# Designing a minibinder against a Marinilabilia pseudouridine synthase

The binder covers a surface made mostly of loops, mixing nonpolar and acidic side chains with exposed backbone. This surface belongs to the Marinilabilia 23S rRNA pseudouridine1911/1915/1917 synthase, and a 78-residue helical minibinder meets it with helices 2 and 3. All structures and binding effects here are a model's informed guesses, not measurements.

Target sequence: MQSEKHIVTSDTRSIRLSDYGPGIFPGLSTKSAFKKAIKKGEIMVDKQPGTTGHIVKPGEVITWNTPDDKPVKIYHIDLEVVYEDETLGVVNKPAGVVVSGNQFRTLENALPLHLEPSSHTDALVSPKAIHRLDAPTSGLIIIAKTAAARVKLSRLMEQKEIHKTYQALVIGETQESWSSETPVDEKPATTLFRKIRTVPSLRSETLTMVEAKPLTGRTHQIRKHLSEAGTPILGDKMYGKEGLILKGKGLFLCATQVAFPHPFSGEPISIKIDPPHKFEHFMQGEKRRWEKYRM

Starting binder: SVREELRELVRVGLDRYVKTGNRELFKRFRDRMEELLYEAYLQYKRGELTKDQFREVRRLAKRYRKLKREFERRLREQ

Backbone model:
Amino acid sequence: MQSEKHIVTSDTRSIRLSDYGPGIFPGLSTKSAFKKAIKKGEIMVDKQPGTTGHIVKPGEVITWNTPDDKPVKIYHIDLEVVYEDETLGVVNKPAGVVVSGNQFRTLENALPLHLEPSSHTDALVSPKAIHRLDAPTSGLIIIAKTAAARVKLSRLMEQKEIHKTYQALVIGETQESWSSETPVDEKPATTLFRKIRTVPSLRSETLTMVEAKPLTGRTHQIRKHLSEAGTPILGDKMYGKEGLILKGKGLFLCATQVAFPHPFSGEPISIKIDPPHKFEHFMQGEKRRWEKYRM
Amino acid sequence: SVREELRELVRVGLDRYVKTGNRELFKRFRDRMEELLYEAYLQYKRGELTKDQFREVRRLAKRYRKLKREFERRLREQ
């Protein structure tokens, strides 16, 4: 029997044990795994059995009493770290990788060999993503390296102080700028769009690169909003236009920018990346074919 | 030590395991590398490695990933 302890950080606000706990212990990196440990009686809060609905308080001692079970294996993939300090990081998630979950092949299971360990006493042995992208979507994910950073970054997300920008290559022509407010899964959803540039295409007449700024974070929101506008994302197998679903190239959607105040210093952080090379490569190929065969 | 074996495997990895094109030999290399990297990570969590020693483990992991990519590239060209 092994015992590991974690002291709830001083700036923790009202949060359930099942939501706070994932990542504070190396063998319990997911919410599902942490909830299972609670049900097995392996989690104590101070000297009382933990419950999933318990609201954690600063200074409480969370104890995990393990049988001799092995910790989660490391997922070995290439991963670009675009920003890192003692408390947080920002990584460029490859398309096709799930952010977190019960399966082995997740971004979170890759992080231990990519990020510098924090020197802070509340360092997370298993760093945690503070938000998600769809598996086929590539781009920027914010990572907490300490328990306090995780709490503060989650607050910034809830307060809409983390600003996210995507680029998408869509089929068709778009307005110069517009917004979509159609509810997603019967919940309010808003995405702001702006045209970046357009190229001609023999197959689809037009391809357009758009910038998307979601003001809400509903599942598949950008994909649904662009499809409903009649300009679905290239390569989208779920929401694409019949007869024009590009196969074999993946989804042309990338989280290209995040901006937020540093959770401790308050200094502005702004991170920008280019979308995957395939975006520009495909656009230029379609433009060349149009020019060759239209004349 | 774990780190010593990691260094040796990475040092010989290209010539001994990747360039051969032998899938079974590469699988044994991969399995051993990933086992050792995991053990080194556990050693670090238990306080048995310094930060500098774990930085070396991370560098060796990066070199391993390059070898893995190179092997996969060679398979596609067969």

Each design is compared with the template, the best binder so far. Substitutions are always in the binder, and the residues they contact belong to the target.

## 1. T20P, N22D and K45A

Loop residues T20 and N22 make no lasting target contact, while K45 in helix 2 rests against target P26 and V125. Will the target be bound less tightly after these substitutions?

Prediction: No, more tightly, and this design becomes the template. A45 only grazes its neighbors, and the loop positions stay clear. Removing a charge beside nonpolar residues may help, as may a stiffer loop, but the effects cannot be separated.

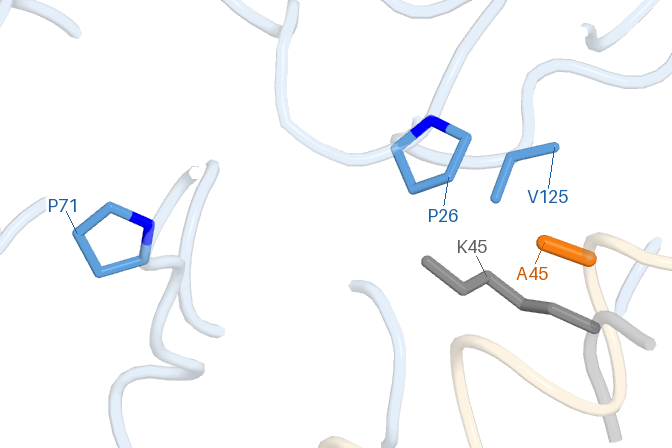
K45A near target P26, P71 and V125, with the old side chain gray, the new one orange and target residues blue. Throughout, dashed lines are the polar contacts of just the one model drawn; some don't hold up in repeat predictions, and the text doesn't count them.

## 2. L37K and Y41W

In helix 2, L37 touches target H76. Y41 lies against I74, P112 and V125 and hydrogen-bonds to S126 and the V125 backbone. Is this pair harmful or helpful?

Prediction: Very harmful, apparently. The model cannot place the binder reliably. Tryptophan may be too bulky and lacks tyrosine's hydroxyl, while lysine brings charge to a packing position.

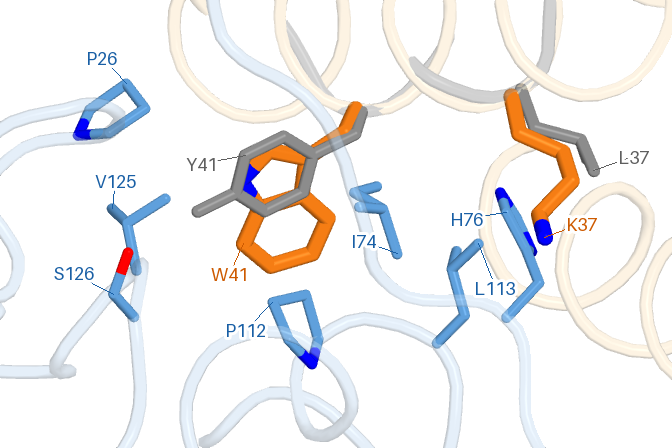
Y41W and L37K, overlaid on the template's pose, near target I74, H76, P112 and V125.

## 3. Y41E and K51H

Y41 has the same contacts, and K51 in helix 3 forms a salt bridge with target E86. Do these substitutions reduce binding?

Prediction: Yes, sharply, and no trustworthy pose emerges. Glutamate probably suits Y41's nonpolar surroundings poorly, and mostly neutral histidine is a weak partner for E86.

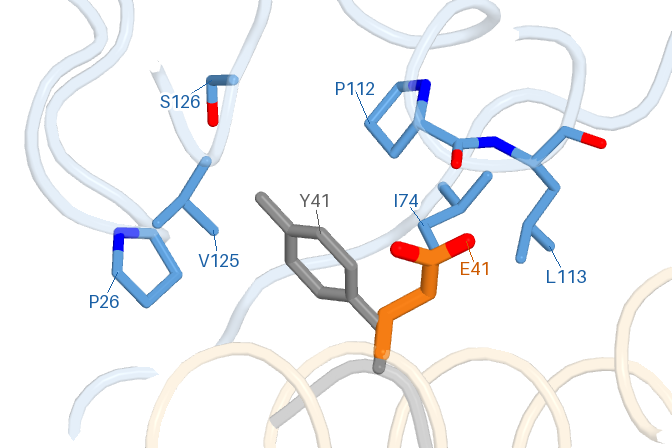
Y41E, overlaid on the template's pose, near target I74, P112 and V125.

## 4. R55M and V57P

In helix 3, R55 touches target E116 and pairs with its charge, while V57 just brushes L113. Briefly, what happens to binding?

Prediction: It is severely impaired, with the binder's placement uncertain. Methionine cannot form the salt bridge, and proline likely distorts the helix.

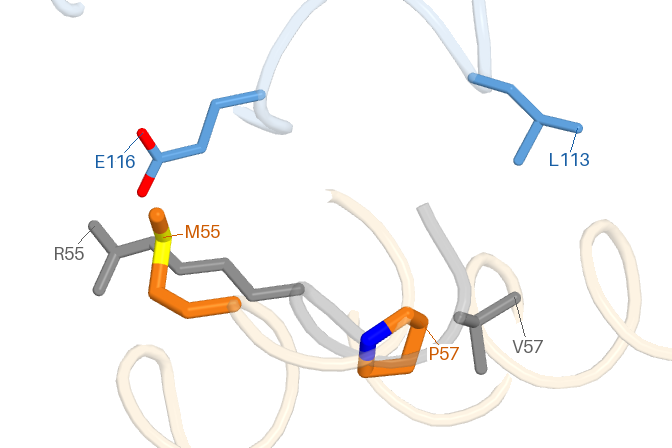
R55M and V57P beside target L113 and E116.

## 5. G21L and R59E

Neither loop residue G21 nor R59 in helix 3 keeps contact with the target. Is this variant expected to bind more strongly?

Prediction: Yes, it appears to, and it becomes the template. Both positions remain off the interface, though binder Y38 gains a hydrogen bond to the target's V72 backbone. Any benefit is presumably indirect.

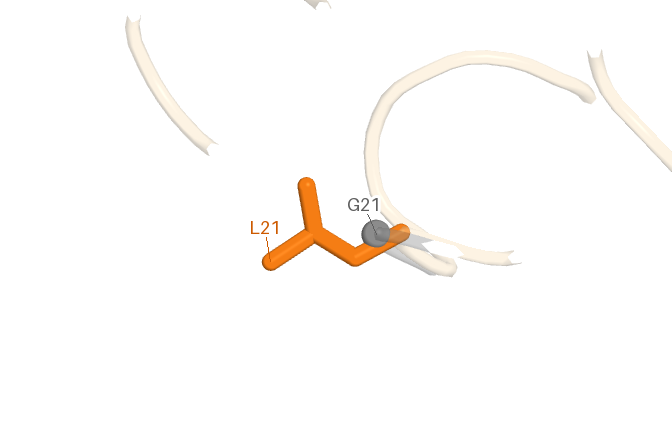
G21L, with no target residue close enough to draw.

## 6. F54W and R69K

In helix 3, F54 sits against target L113 and P117, and R69 both touches and forms a salt bridge with D78. In which direction, if any, does binding change?

Prediction: Steeply downward. W54 keeps both neighbors, and K69 retains only the salt bridge. Binder R55 gains packing against E116, but K51 loses its bridge to E86 and R58 its contact with L115. The larger ring may nudge the helix aside.

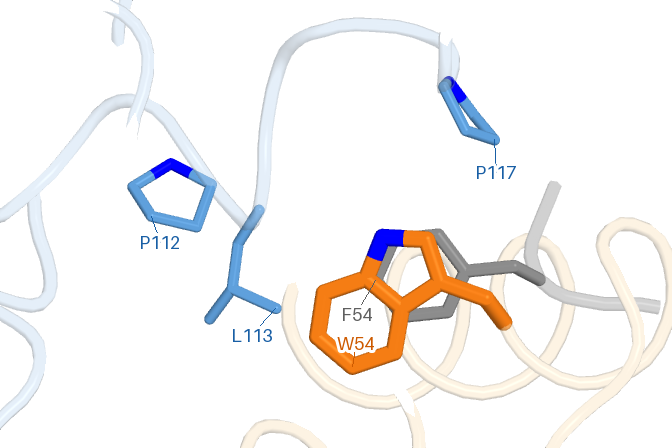
F54W beside target P112, L113 and P117.

## 7. Y41F, K51S and F54H

Y41 touches target K70, P71, I74, P112 and V125, hydrogen-bonding to the V125 backbone. K51 pairs with E86 and E116 and bonds to the P117 backbone, while F54 covers L113 and P117. Will the target be bound less tightly?

Prediction: Yes, much less tightly. F41 still packs but has no hydroxyl to bond with, S51 loses contact, and H54 reaches only P117. Any of these losses could contribute.

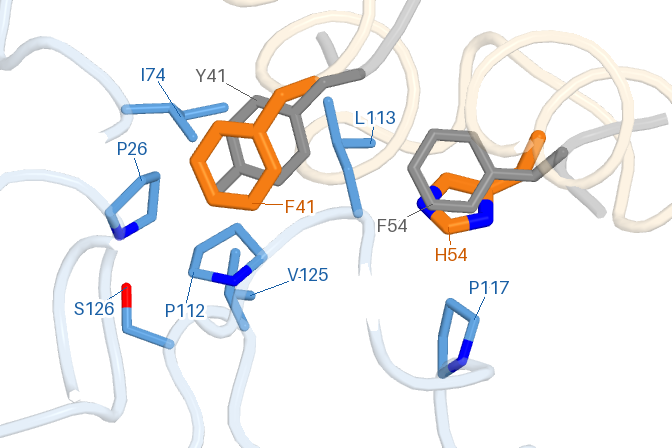
Y41F and F54H near target I74, L113, P117 and V125.

## 8. R65F and K68G

In helix 3, R65 touches target I77 and forms a salt bridge with D78, and K68 hydrogen-bonds to the H76 backbone. Are these substitutions harmful or helpful?

Prediction: Strongly harmful, it seems, with no dependable pose. Neither new side chain can supply those polar interactions, and glycine may loosen the helix.

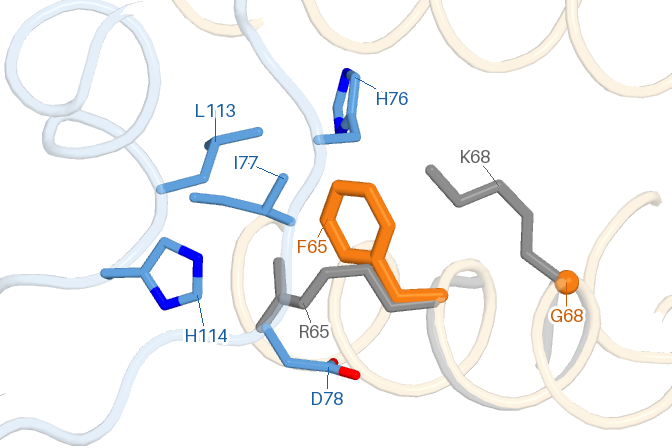
R65F and K68G, overlaid on the template's pose, near target H76, I77 and D78.

## 9. R58E and R65N

R58 in helix 3 lies along target L113, L115 and E116, pairing with the last, while R65 pairs with D78. Does replacing them reduce binding?

Prediction: Yes, greatly, and the model settles on no convincing complex. E58 would likely repel E116, and asparagine is short and uncharged.

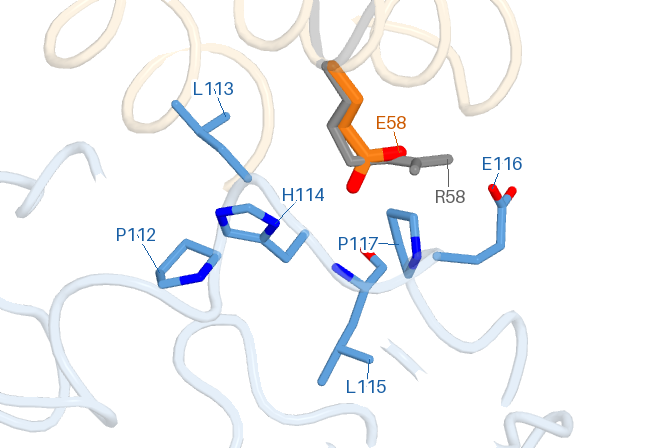
R58E, overlaid on the template's pose, near target L113, L115 and E116.

## 10. Y38I, Y41I and R55Y

Y38 in helix 2 covers target V72, K73 and I74 and hydrogen-bonds to the P71 and V72 backbone. Y41 packs nearby and bonds to V125, and R55 pairs with E116. In short, how does binding fare?

Prediction: It is badly impaired. I38 touches V72 and I74, I41 touches I74 and L113, and Y55 scarcely reaches E116. Binder F54 also leaves L113. Nonpolar contact apparently cannot replace the lost hydrogen bonds and salt bridge.

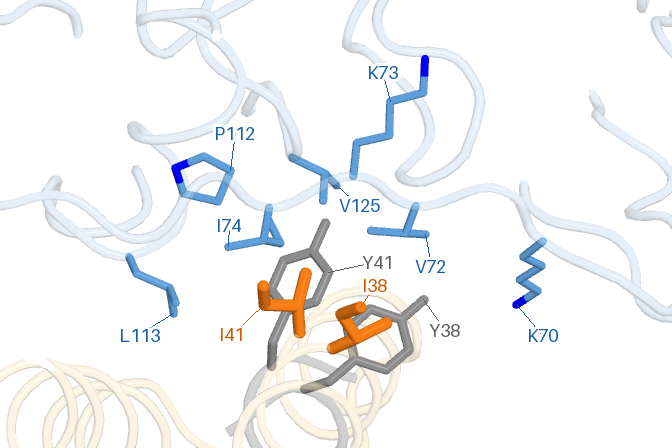
Y41I and Y38I near target V72, K73, I74 and V125.

## 11. R55A and R58A

Both arginines form salt bridges with target E116, and R58 also lies against L113 and L115. Is the double alanine variant expected to bind more strongly?

Prediction: No, far more weakly. A55 only skims E116, A58 only skims L113, and binder Y64 loses H76. This patch seems to need length and positive charge, though neither arginine is tested alone.

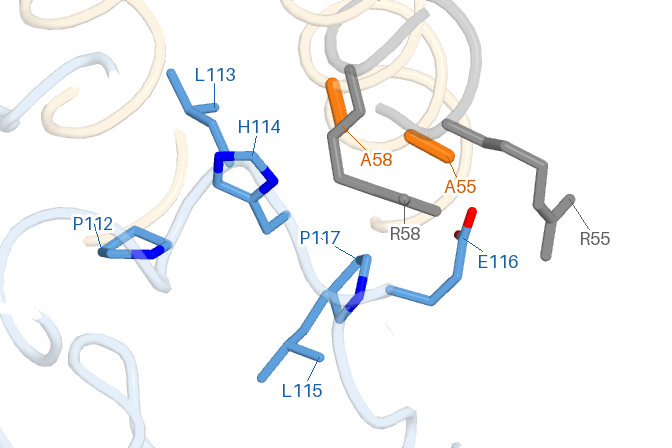
R58A and R55A near target L113, L115 and E116.

## 12. K51W, F54L and R65E

K51 pairs with target E86 and E116, F54 rests on L113 and P117, and R65 pairs with D78. Which way does binding move, if at all?

Prediction: Far downward, with no reliable placement. Two positive charges facing acids disappear, and E65 probably repels D78, obscuring any effect of L54.

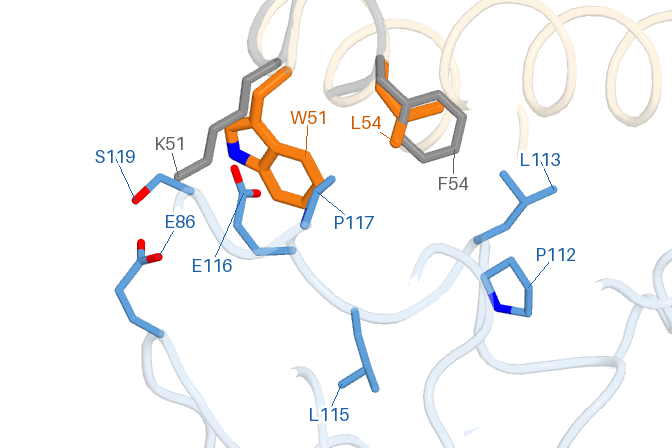
K51W and F54L, overlaid on the template's pose, near target E86, L113, E116 and P117.

## 13. E34R and F54W

E34 in helix 2 touches target H76, and F54 contacts L113 and P117. Will these substitutions loosen the grip on the target?

Prediction: Yes, considerably, and the pose is in doubt. Tryptophan may crowd its site, or arginine may suit H76 poorly.

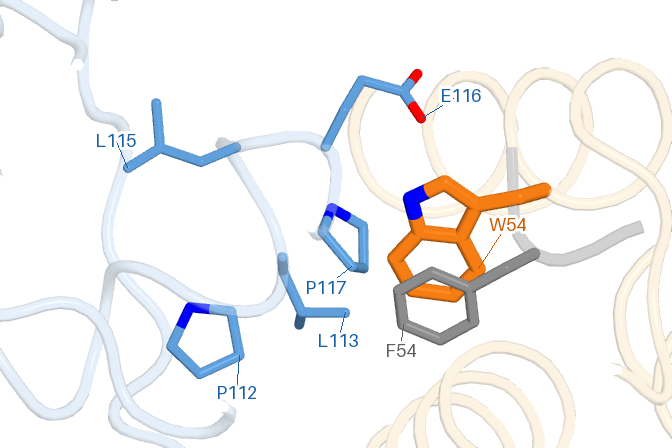
F54W near target L113, E116 and P117.

## 14. Y38D and R63E

Y38 spans target V72 through I74 and bonds to the P71 and V72 backbone, while R63 in helix 3 has no stable contact. Is the pair harmful or helpful?

Prediction: Helpful, apparently, and this becomes the template. D38 touches K73 and hydrogen-bonds to H76 and the I74 backbone. Binder Y41 gains V72, A45 gains P26 and R46 pairs with target D69, although Y64 loses H76. Unlike isoleucine, aspartate can form new hydrogen bonds here, which may explain the gain, but E63 could contribute despite making no steady contact.

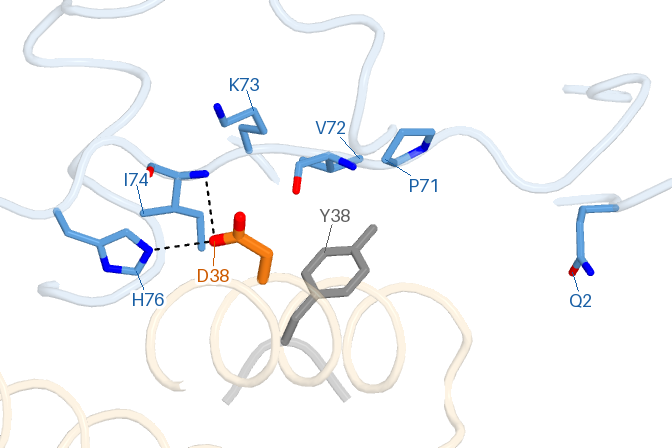
Y38D near target K73, I74 and H76.

## 15. L42I and F54M

L42 in helix 2 leans on target P26, and F54 on L113 and P117. Does this pair reduce binding?

Prediction: Yes, it does. I42 shifts to V72, M54 keeps only P117, and binder R46 loses its bridge to target D69. Shape may matter as much as nonpolar character.

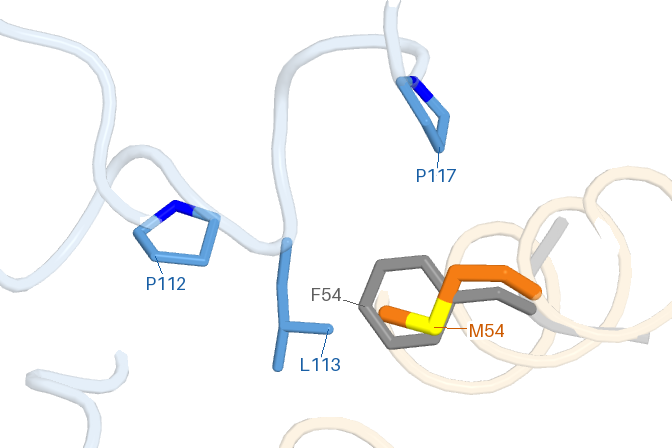
F54M beside target P112, L113 and P117.

## 16. L42Q and F54W

Again, L42 contacts target P26 and F54 contacts L113 and P117. Briefly, what is the effect on binding?

Prediction: It is impaired. W54 retains both partners, but Q42 merely brushes target D69 through V72. Binder Y41 loses its bond to S126, and A45 leaves V125. Either substitution may unsettle helix 2.

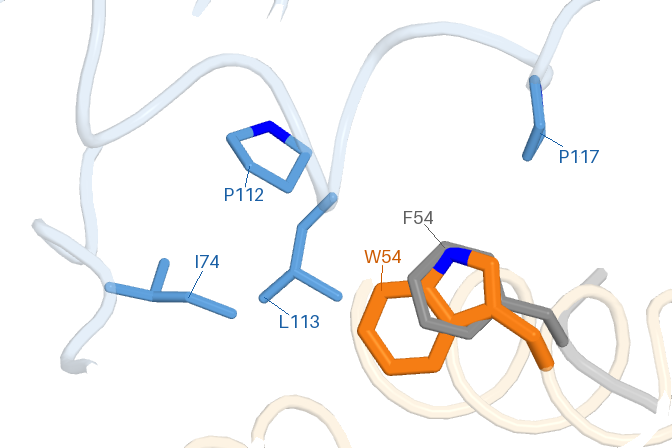
F54W near target I74, L113 and P117.

## 17. V10I and A45V

V10 in helix 1 has no persistent target contact, while A45 nestles against target P26 and V125. Is this variant expected to bind more strongly?

Prediction: No, more weakly. V45 keeps only V125, and binder Y41 loses packing against P26 and V125 and its bond to S126. The branched valine may crowd the tyrosine, though I10 could act indirectly.

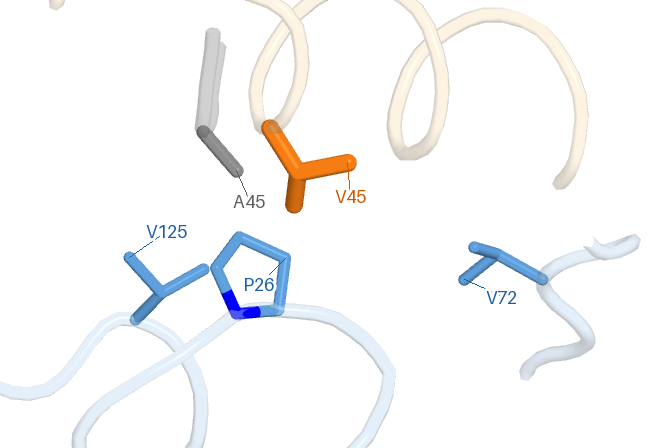
A45V beside target P26, V72 and V125.

## What this target wants

Design 14 is the best overall, carrying T20P, G21L, N22D, Y38D, K45A, R59E and R63E. It is predicted to bind far better than the start, through a confidently modelled interface.

Final binder: SVREELRELVRVGLDRYVKPLDRELFKRFRDRMEELLDEAYLQYARGELTKDQFREVRELAKEYRKLKREFERRLREQ

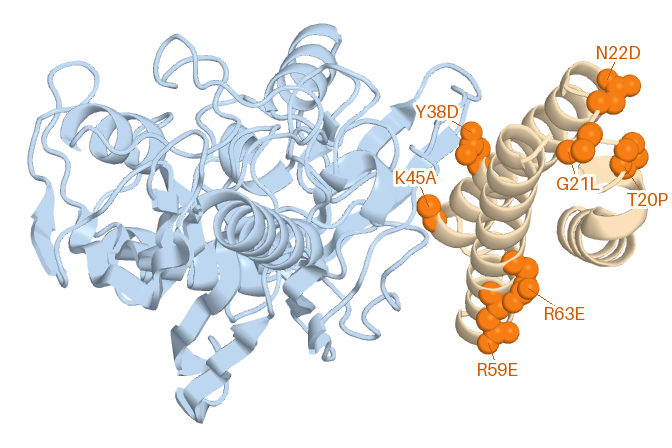
The final complex, with the target pale blue, the binder pale orange and substituted side chains as orange spheres.

Because substitutions always come in groups, individual preferences are inferences. On helix 2, the predictions favor Y41, with its ring against target I74, P112 and V125 and hydrogen bonds to V125 and S126. They also favor leucine at 42 and a small alanine at 45 beside target P26, and a hydrogen-bonding aspartate at 38 beside I74 and H76.

On helix 3, they favor phenylalanine at 54 over target L113 and P117, with long, positive side chains facing the acids: K51 for E86, R55 and R58 for E116, and R65 and R69 for D78.

The predictions argue against removing or reversing those charges, replacing Y41 or F54, enlarging A45, or putting proline or glycine within helix 3.